The target was the NIF system FeS cluster assembly NifU N-terminal domain-containing protein from Chloroflexota.

Target sequence: MDRQTRIDFILDHYENPRHYGALPDATVTQQGVNPGCGDRVTIYLRVDGDERITAITFEGEGCTISQAGASIVAEMFTGKTLADVEGASAEFILEMFGREIAATRLKCATLGLNATKEAVSRLRITDC

Starting nanobody sequence: EVQLVESGGGVVQPGGSLRLSCAASGFSSVISDMYWYRQAAGIERELIASINIFNRTDYVDSVKGRFTISRDNSENTMYLQMNSLRAEDTGLYYCTAKEYLIGGPRTRDENYWGQGTLVTVSS

Here is the predicted structure of the unmutated complex.
């Protein structure tokens, strides 16, 4: 896949964020911020009794990479399980954005993923 | 053109091991999910193992603890390590994969299939 196709993909997710907005019936809400650069993302999860993510939405503000990364997370984890989130690494984001583009901005690119993982961690602590 | 090529099948004694490979080529985007199926004579094709883009694995009960699926995204290759093989494991083993299409206004999956590799467990 060429560089321009990856740039267009990133810009599409930035300009047309998937599942943007608050989720009124969220099971958990988690904010992530990158110190020093002002990026912020709030992740909203709705989780059913089978540990499936029935909805994931986000709000945020920041650079193109951080918001596109959150958009990809919202799209990719819909219908997935908490175990999928727990096992995920930054690798799928690097594959989708391209390592050349994402490597210098990894904290930005993973902000949404890390907020989602923190939300799942909080669910594990509070859900008996 | 997208291709999936299975290899590593053969004849093995009960209790033995085999490692199957599924080499993928011709994908234009990201391979999201990969699967192993098997087909014994007179039986419908059965899903036996899966691995998703997040490396989460799942297995049918009859192979849990004996088979291990893995993937190497840098090589676009999936593996099935089969240990403690039994006569009922005999069959034709197929890999399948889904592609997560990048570069469009909407992402969609497409399924692709390999030709199969034969595993024979003979006592």

All structures and effects on binding described here were computed from predicted models of the interface, and none was measured.

## Design 1: P105G

P105, in the nanobody's CDR3 loop, had no consistent contact with the target. With P105G the design ranked about level with the starting nanobody, which remained the parent sequence. The glycine only grazed target E75, probably too little contact to matter.

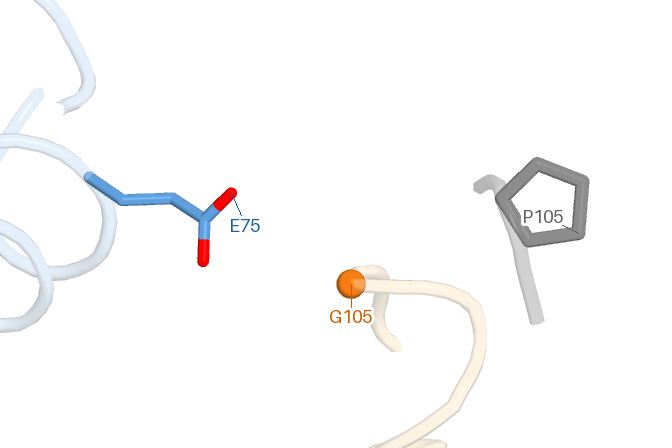
P105G near target E75, with the old binder overlaid on the new pose, the old side chain in gray, the new in orange and target residues in blue. Dashes in these pictures mark polar contacts in a single prediction; the text goes by what most predictions agree on, which may be fewer bonds.

## Design 2: Y100N

Y100N replaced a CDR3 tyrosine that hydrogen-bonded to target E75 and rested against target M76 and M96. The substitution was predicted to weaken binding greatly and was dropped. The variant could not be placed reliably on the target. A small polar amide is probably a poor replacement for an aromatic ring beside methionine.

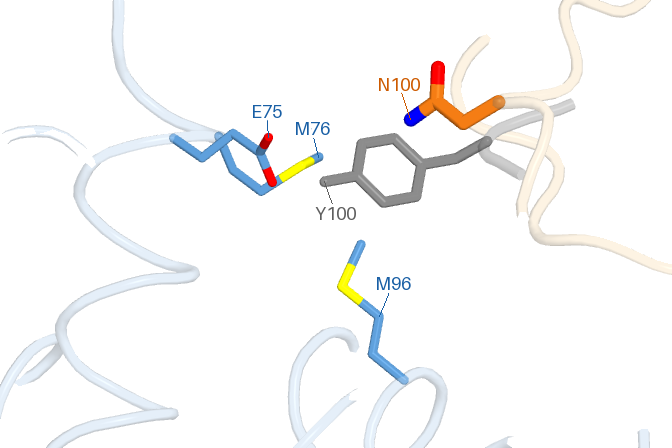
Y100N overlaid on the parent's pose, with target E75, M76 and M96.

## Design 3: S28I+I53K+F54I

S28I+I53K+F54I altered two loops. In CDR1, S28 only brushed target M1. In CDR2, I53 touched target M76 and F92, while F54 sat among target M76, F77, K80, D84, A88 and F92. The design ranked far lower, and the parent sequence stood. No dependable binding geometry emerged. Putting a charge on a nonpolar patch and removing a well-surrounded ring could each have been costly, but the substitutions were not tested separately.

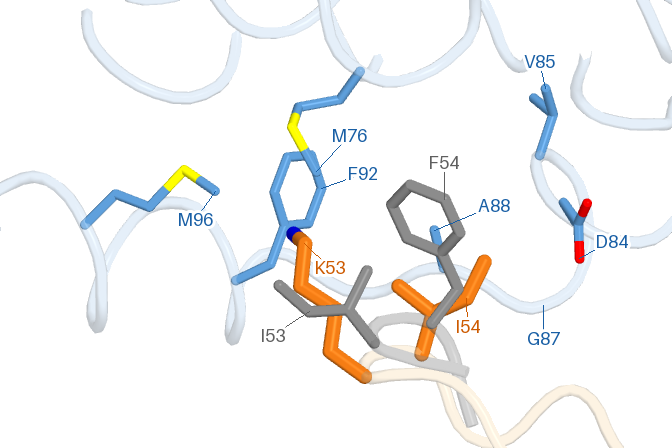
F54I and I53K overlaid on the parent's pose, near target M76, D84, A88 and F92.

## Design 4: R56F

R56 of CDR2 lay against target A83 and D84. R56F was strongly disfavored by the calculation and was not kept. Its contacts could not be established, but a flexible, positively charged side chain plausibly suits the acidic target D84 better than a phenyl ring does.

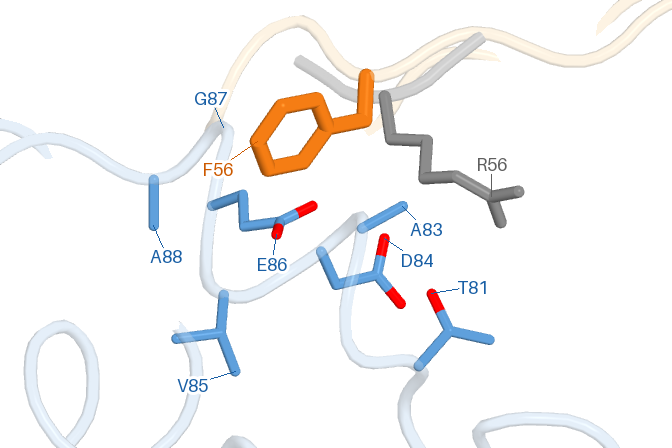
R56F overlaid on the parent's pose, with target residues including A83 and D84.

## Design 5: T57I+D58K+T107I

T57I+D58K+T107I changed two CDR2 residues and one in CDR3, none of which had a lasting contact with the target. The combination underperformed in silico and was set aside. Its modelled placement was uncertain, so the contacts neither explained the decline nor singled out a substitution.

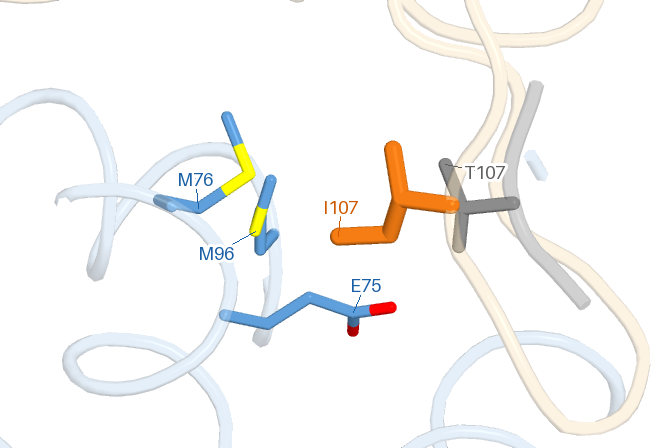
T107I with target E75, M76 and M96.

## Design 6: I31L+P105G+T107I

I31L+P105G+T107I joined a CDR1 substitution to two in CDR3, all at positions that did not consistently reach the target. This design was a better predicted binder and became the parent sequence.

L31 now met target F92, E95 and M96, I107 lay against target F9, M76 and M96, and the G105 backbone hydrogen-bonded to target R18. Elsewhere, binder F54 gained a backbone-to-backbone hydrogen bond with target A88, and target E91 gained a contact with binder V30 and a hydrogen bond with framework N73. Binder I53 lost touch with target M76, as did binder N73 with target E95, and binder Y100 lost its hydrogen bond to target E75. Broader coverage of the nonpolar surface probably helped, though no single substitution could be credited.

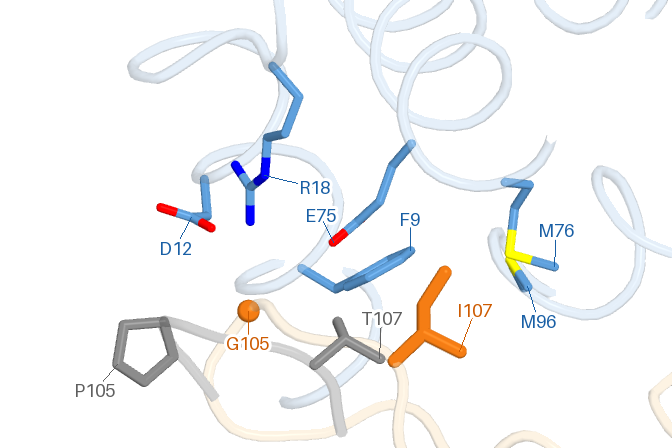
T107I and P105G with target F9, D12, R18, E75, M76 and M96.

## Design 7: L101R

L101R put arginine in place of a CDR3 leucine that made no regular target contact. The design ranked higher and was carried forward. R101 did not engage the target either, so contacts did not explain the gain. A charged residue may simply suit this position outside the interface better than a hydrophobic one.

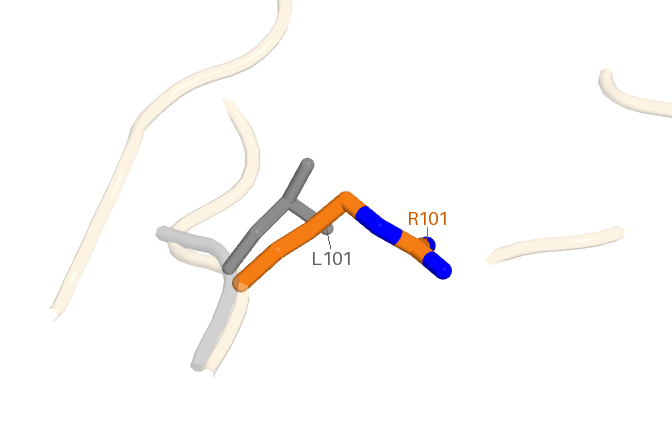
L101R, with no target residue near enough to show.

## Design 8: S29V

S29 in CDR1 had no persistent partner on the target. S29V left predicted binding essentially unchanged, and the parent sequence was retained. The valine also stayed clear of the interface, where its extra nonpolar surface might otherwise have counted.

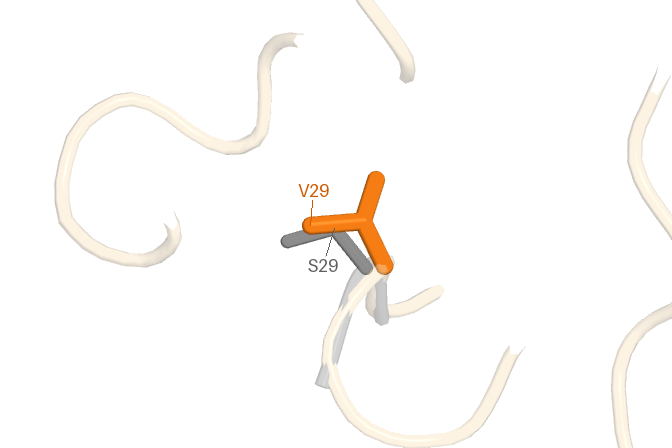
S29V, with no target residue within drawing range.

## Design 9: L31I+G105V+I107T

L31I+G105V+I107T restored two starting residues and put valine at binder position 105. L31 had touched target F92, E95 and M96, G105 had bonded through its backbone to target R18, and I107 had covered target F9, M76 and M96. The result was a far poorer predicted binder and was discarded. No trustworthy pose was obtained. The reversions may have undone nonpolar packing, and valine may have restricted the loop backbone, but their shares could not be separated.

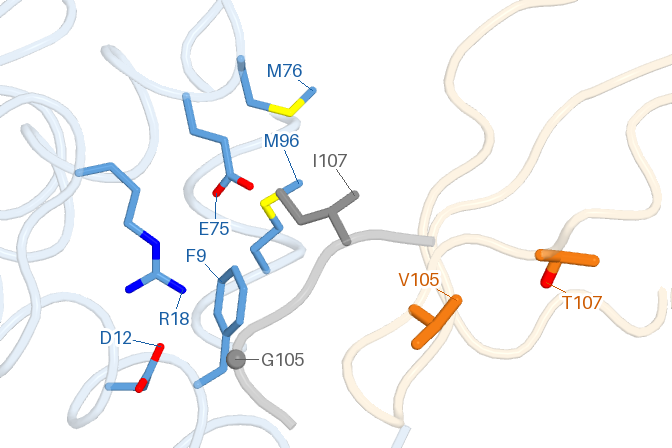
I107T and G105V overlaid on the parent's pose, near target F9, R18, M76 and M96.

## Design 10: R56K+I102P

R56K+I102P affected CDR2 and CDR3. R56 touched target A83 and formed a salt bridge with target D84, while I102 nestled against target M1, F9 and M96. The calculation heavily disfavored the pair, and neither was kept. The binding mode was unresolved. Lysine keeps the charge but lacks arginine's planar array of hydrogen-bond donors, and proline constrains the backbone while offering less reach, so either could have been responsible.

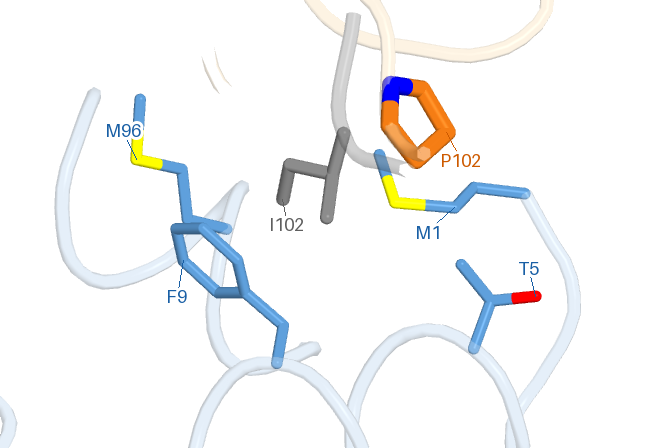
I102P overlaid on the parent's pose, with target M1, T5, F9 and M96.

## Design 11: V30I+L31I+I102V

V30I+L31I+I102V made three exchanges among aliphatic residues. In CDR1, V30 contacted target E91 and E95, and L31 contacted target F92, E95 and M96. In CDR3, I102 met target M1, F9 and M96. The design ranked far below the parent sequence and was dropped. Although its contacts could not be assigned, the result suggested that side-chain shape mattered, beyond hydrophobicity, at one or more of these sites.

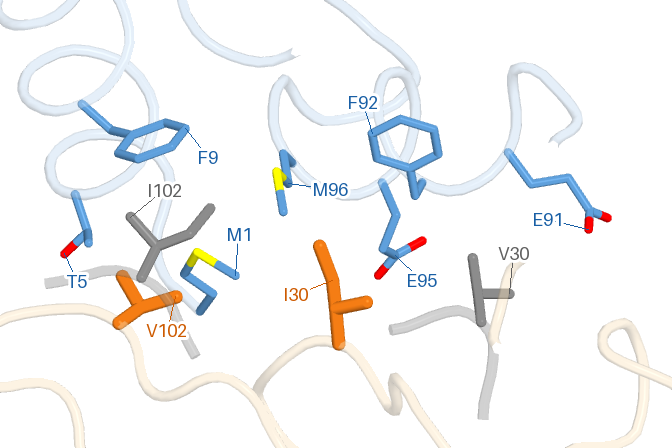
I102V and V30I overlaid on the parent's pose, near target M1, F9, E91, E95 and M96.

## Design 12: S32A+T57I

S32A+T57I removed hydroxyl groups from CDR1 and CDR2, at positions with no sustained target contact. The design outperformed the parent sequence in silico and replaced it. Neither new residue engaged the target, although binder Y100 gained contact with target M76 and binder N73 lost its hydrogen bond to target E91. The benefit may have come indirectly, through loop conformation. T57I had also been part of design 5, so it was evidently tolerated in at least one context.

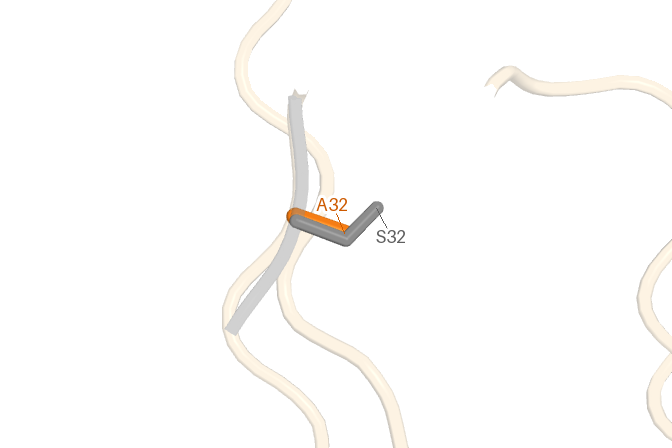
S32A, with no target residue close enough to appear.

## Design 13: Y100N

Y100N was applied to the new parent sequence, in which this CDR3 tyrosine leaned on target M76 without bonding to target E75. Predicted binding weakened sharply, and tyrosine stayed. N100 still touched target M76, and binder N73 regained its hydrogen bond to target E91. Since asparagine fared poorly whether or not there was a tyrosine hydrogen bond to lose, the large aromatic ring was probably the important feature.

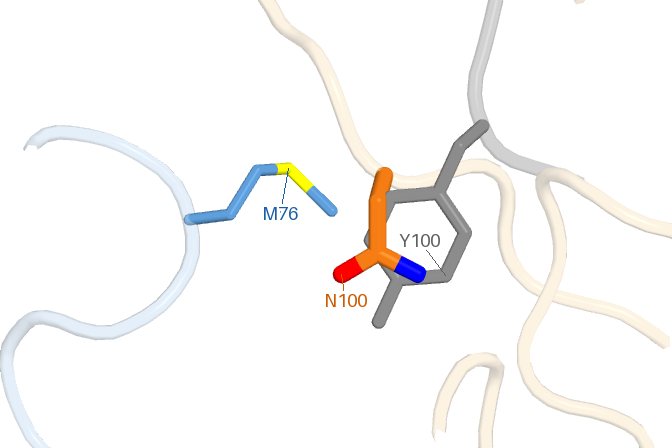
Y100N beside target M76.

## Design 14: F54W

F54W enlarged the CDR2 ring surrounded by target M76, F77, K80, D84, A88 and F92, at a position whose backbone also hydrogen-bonded to that of target A88. It underperformed by a wide margin in silico and was not adopted. Tryptophan reached the same target residues, but the backbone bond disappeared, as did the contacts of binder V30 with target E91 and binder I53 with target F92. The bulkier ring likely kept the neighboring residues from seating closely.

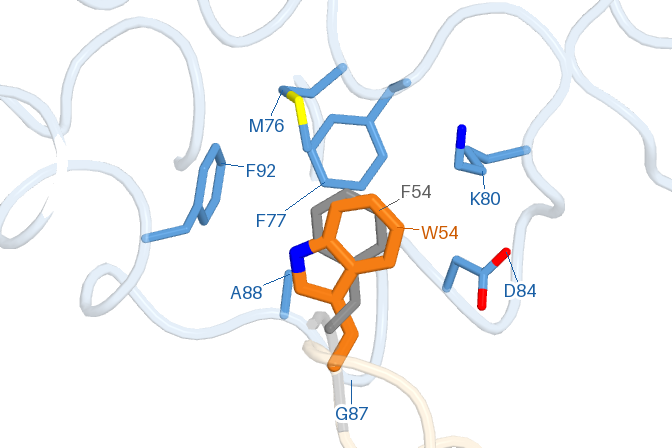
F54W among target M76, F77, K80, D84, G87, A88 and F92.

## Design 15: L31I

L31I alone changed the CDR1 leucine that lay against target F92, E95 and M96. The isomer was a much poorer predicted binder, so leucine was retained. I31 still touched target F92 and E95 but missed target M96, while binder I53 lost target F92 and binder F54 lost target M76. Branching nearer the backbone apparently spoiled the fit. This substitution could have been enough to account for designs 9 and 11, leaving their other substitutions unjudged.

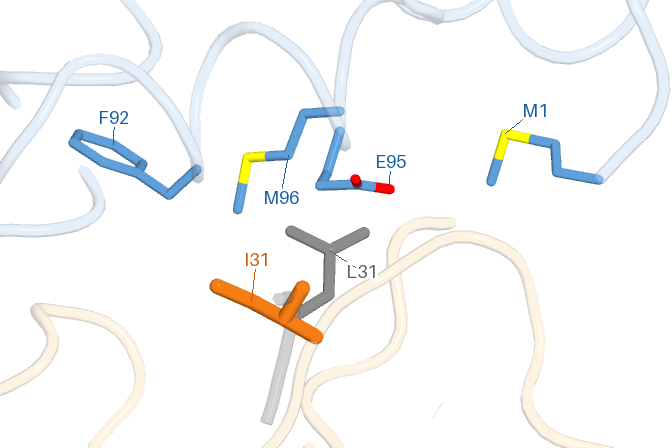
L31I with target M1, F92, E95 and M96.

## Design 16: D109I

D109I exchanged a CDR3 aspartate with no stable target contact for a nonpolar residue. It was predicted to strengthen binding and was kept. I109 also remained off the interface. Binder V30 gained contact with target F92 and binder N73 recovered its hydrogen bond to target E91, while binder I107 lost target M96. An indirect adjustment of the loop was plausible, as was a benefit from removing a negative charge, but the contacts did not settle the cause.

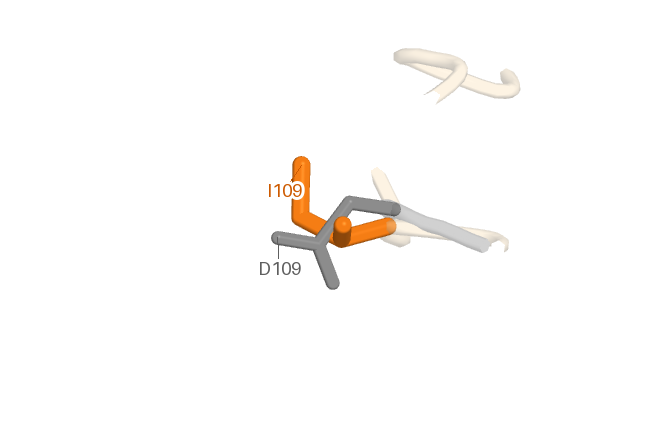
D109I, with no target residue near enough to draw.

## The final design and the target's preferences

Design 16 was the best overall. It carried I31L+S32A+T57I+L101R+P105G+T107I+D109I, ranked far above the starting nanobody and had a confidently predicted interface.

Final sequence: EVQLVESGGGVVQPGGSLRLSCAASGFSSVLADMYWYRQAAGIERELIASINIFNRIDYVDSVKGRFTISRDNSENTMYLQMNSLRAEDTGLYYCTAKEYRIGGGRIRIENYWGQGTLVTVSS

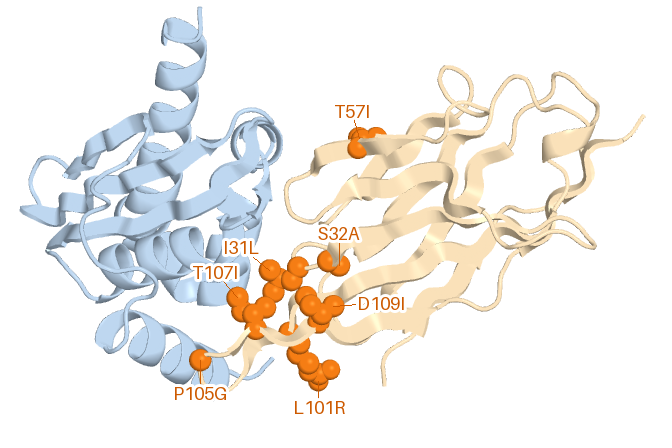
The final complex, with the target in pale blue, the binder in pale orange and side chains that differ from the start as orange spheres.

The predictions favored close nonpolar coverage of target F9, M76, F92 and M96. On the binder, the clearest preferences were phenylalanine at 54, leucine at 31 and tyrosine at 100. Binder V30, I53, I102 and I107 completed this surface with aliphatic side chains, although none was varied alone.

Around that core, the favored design placed binder R56 in a salt bridge and binder N52 in a hydrogen bond with target D84. Further hydrogen bonds linked binder N73 to target E91, the binder G105 backbone to target R18, and the backbones of binder F54 and target A88. Away from the interface, the calculation favored binder R101, I109 and the pair A32 and I57, probably for indirect reasons.

The predictions argued against a larger ring at binder position 54, a beta-branched isoleucine at 31, a small polar residue at 100 and phenylalanine in place of arginine at 56. Every design that altered an established contact residue ranked far lower, whereas the predicted gains came from positions that had not yet engaged the target.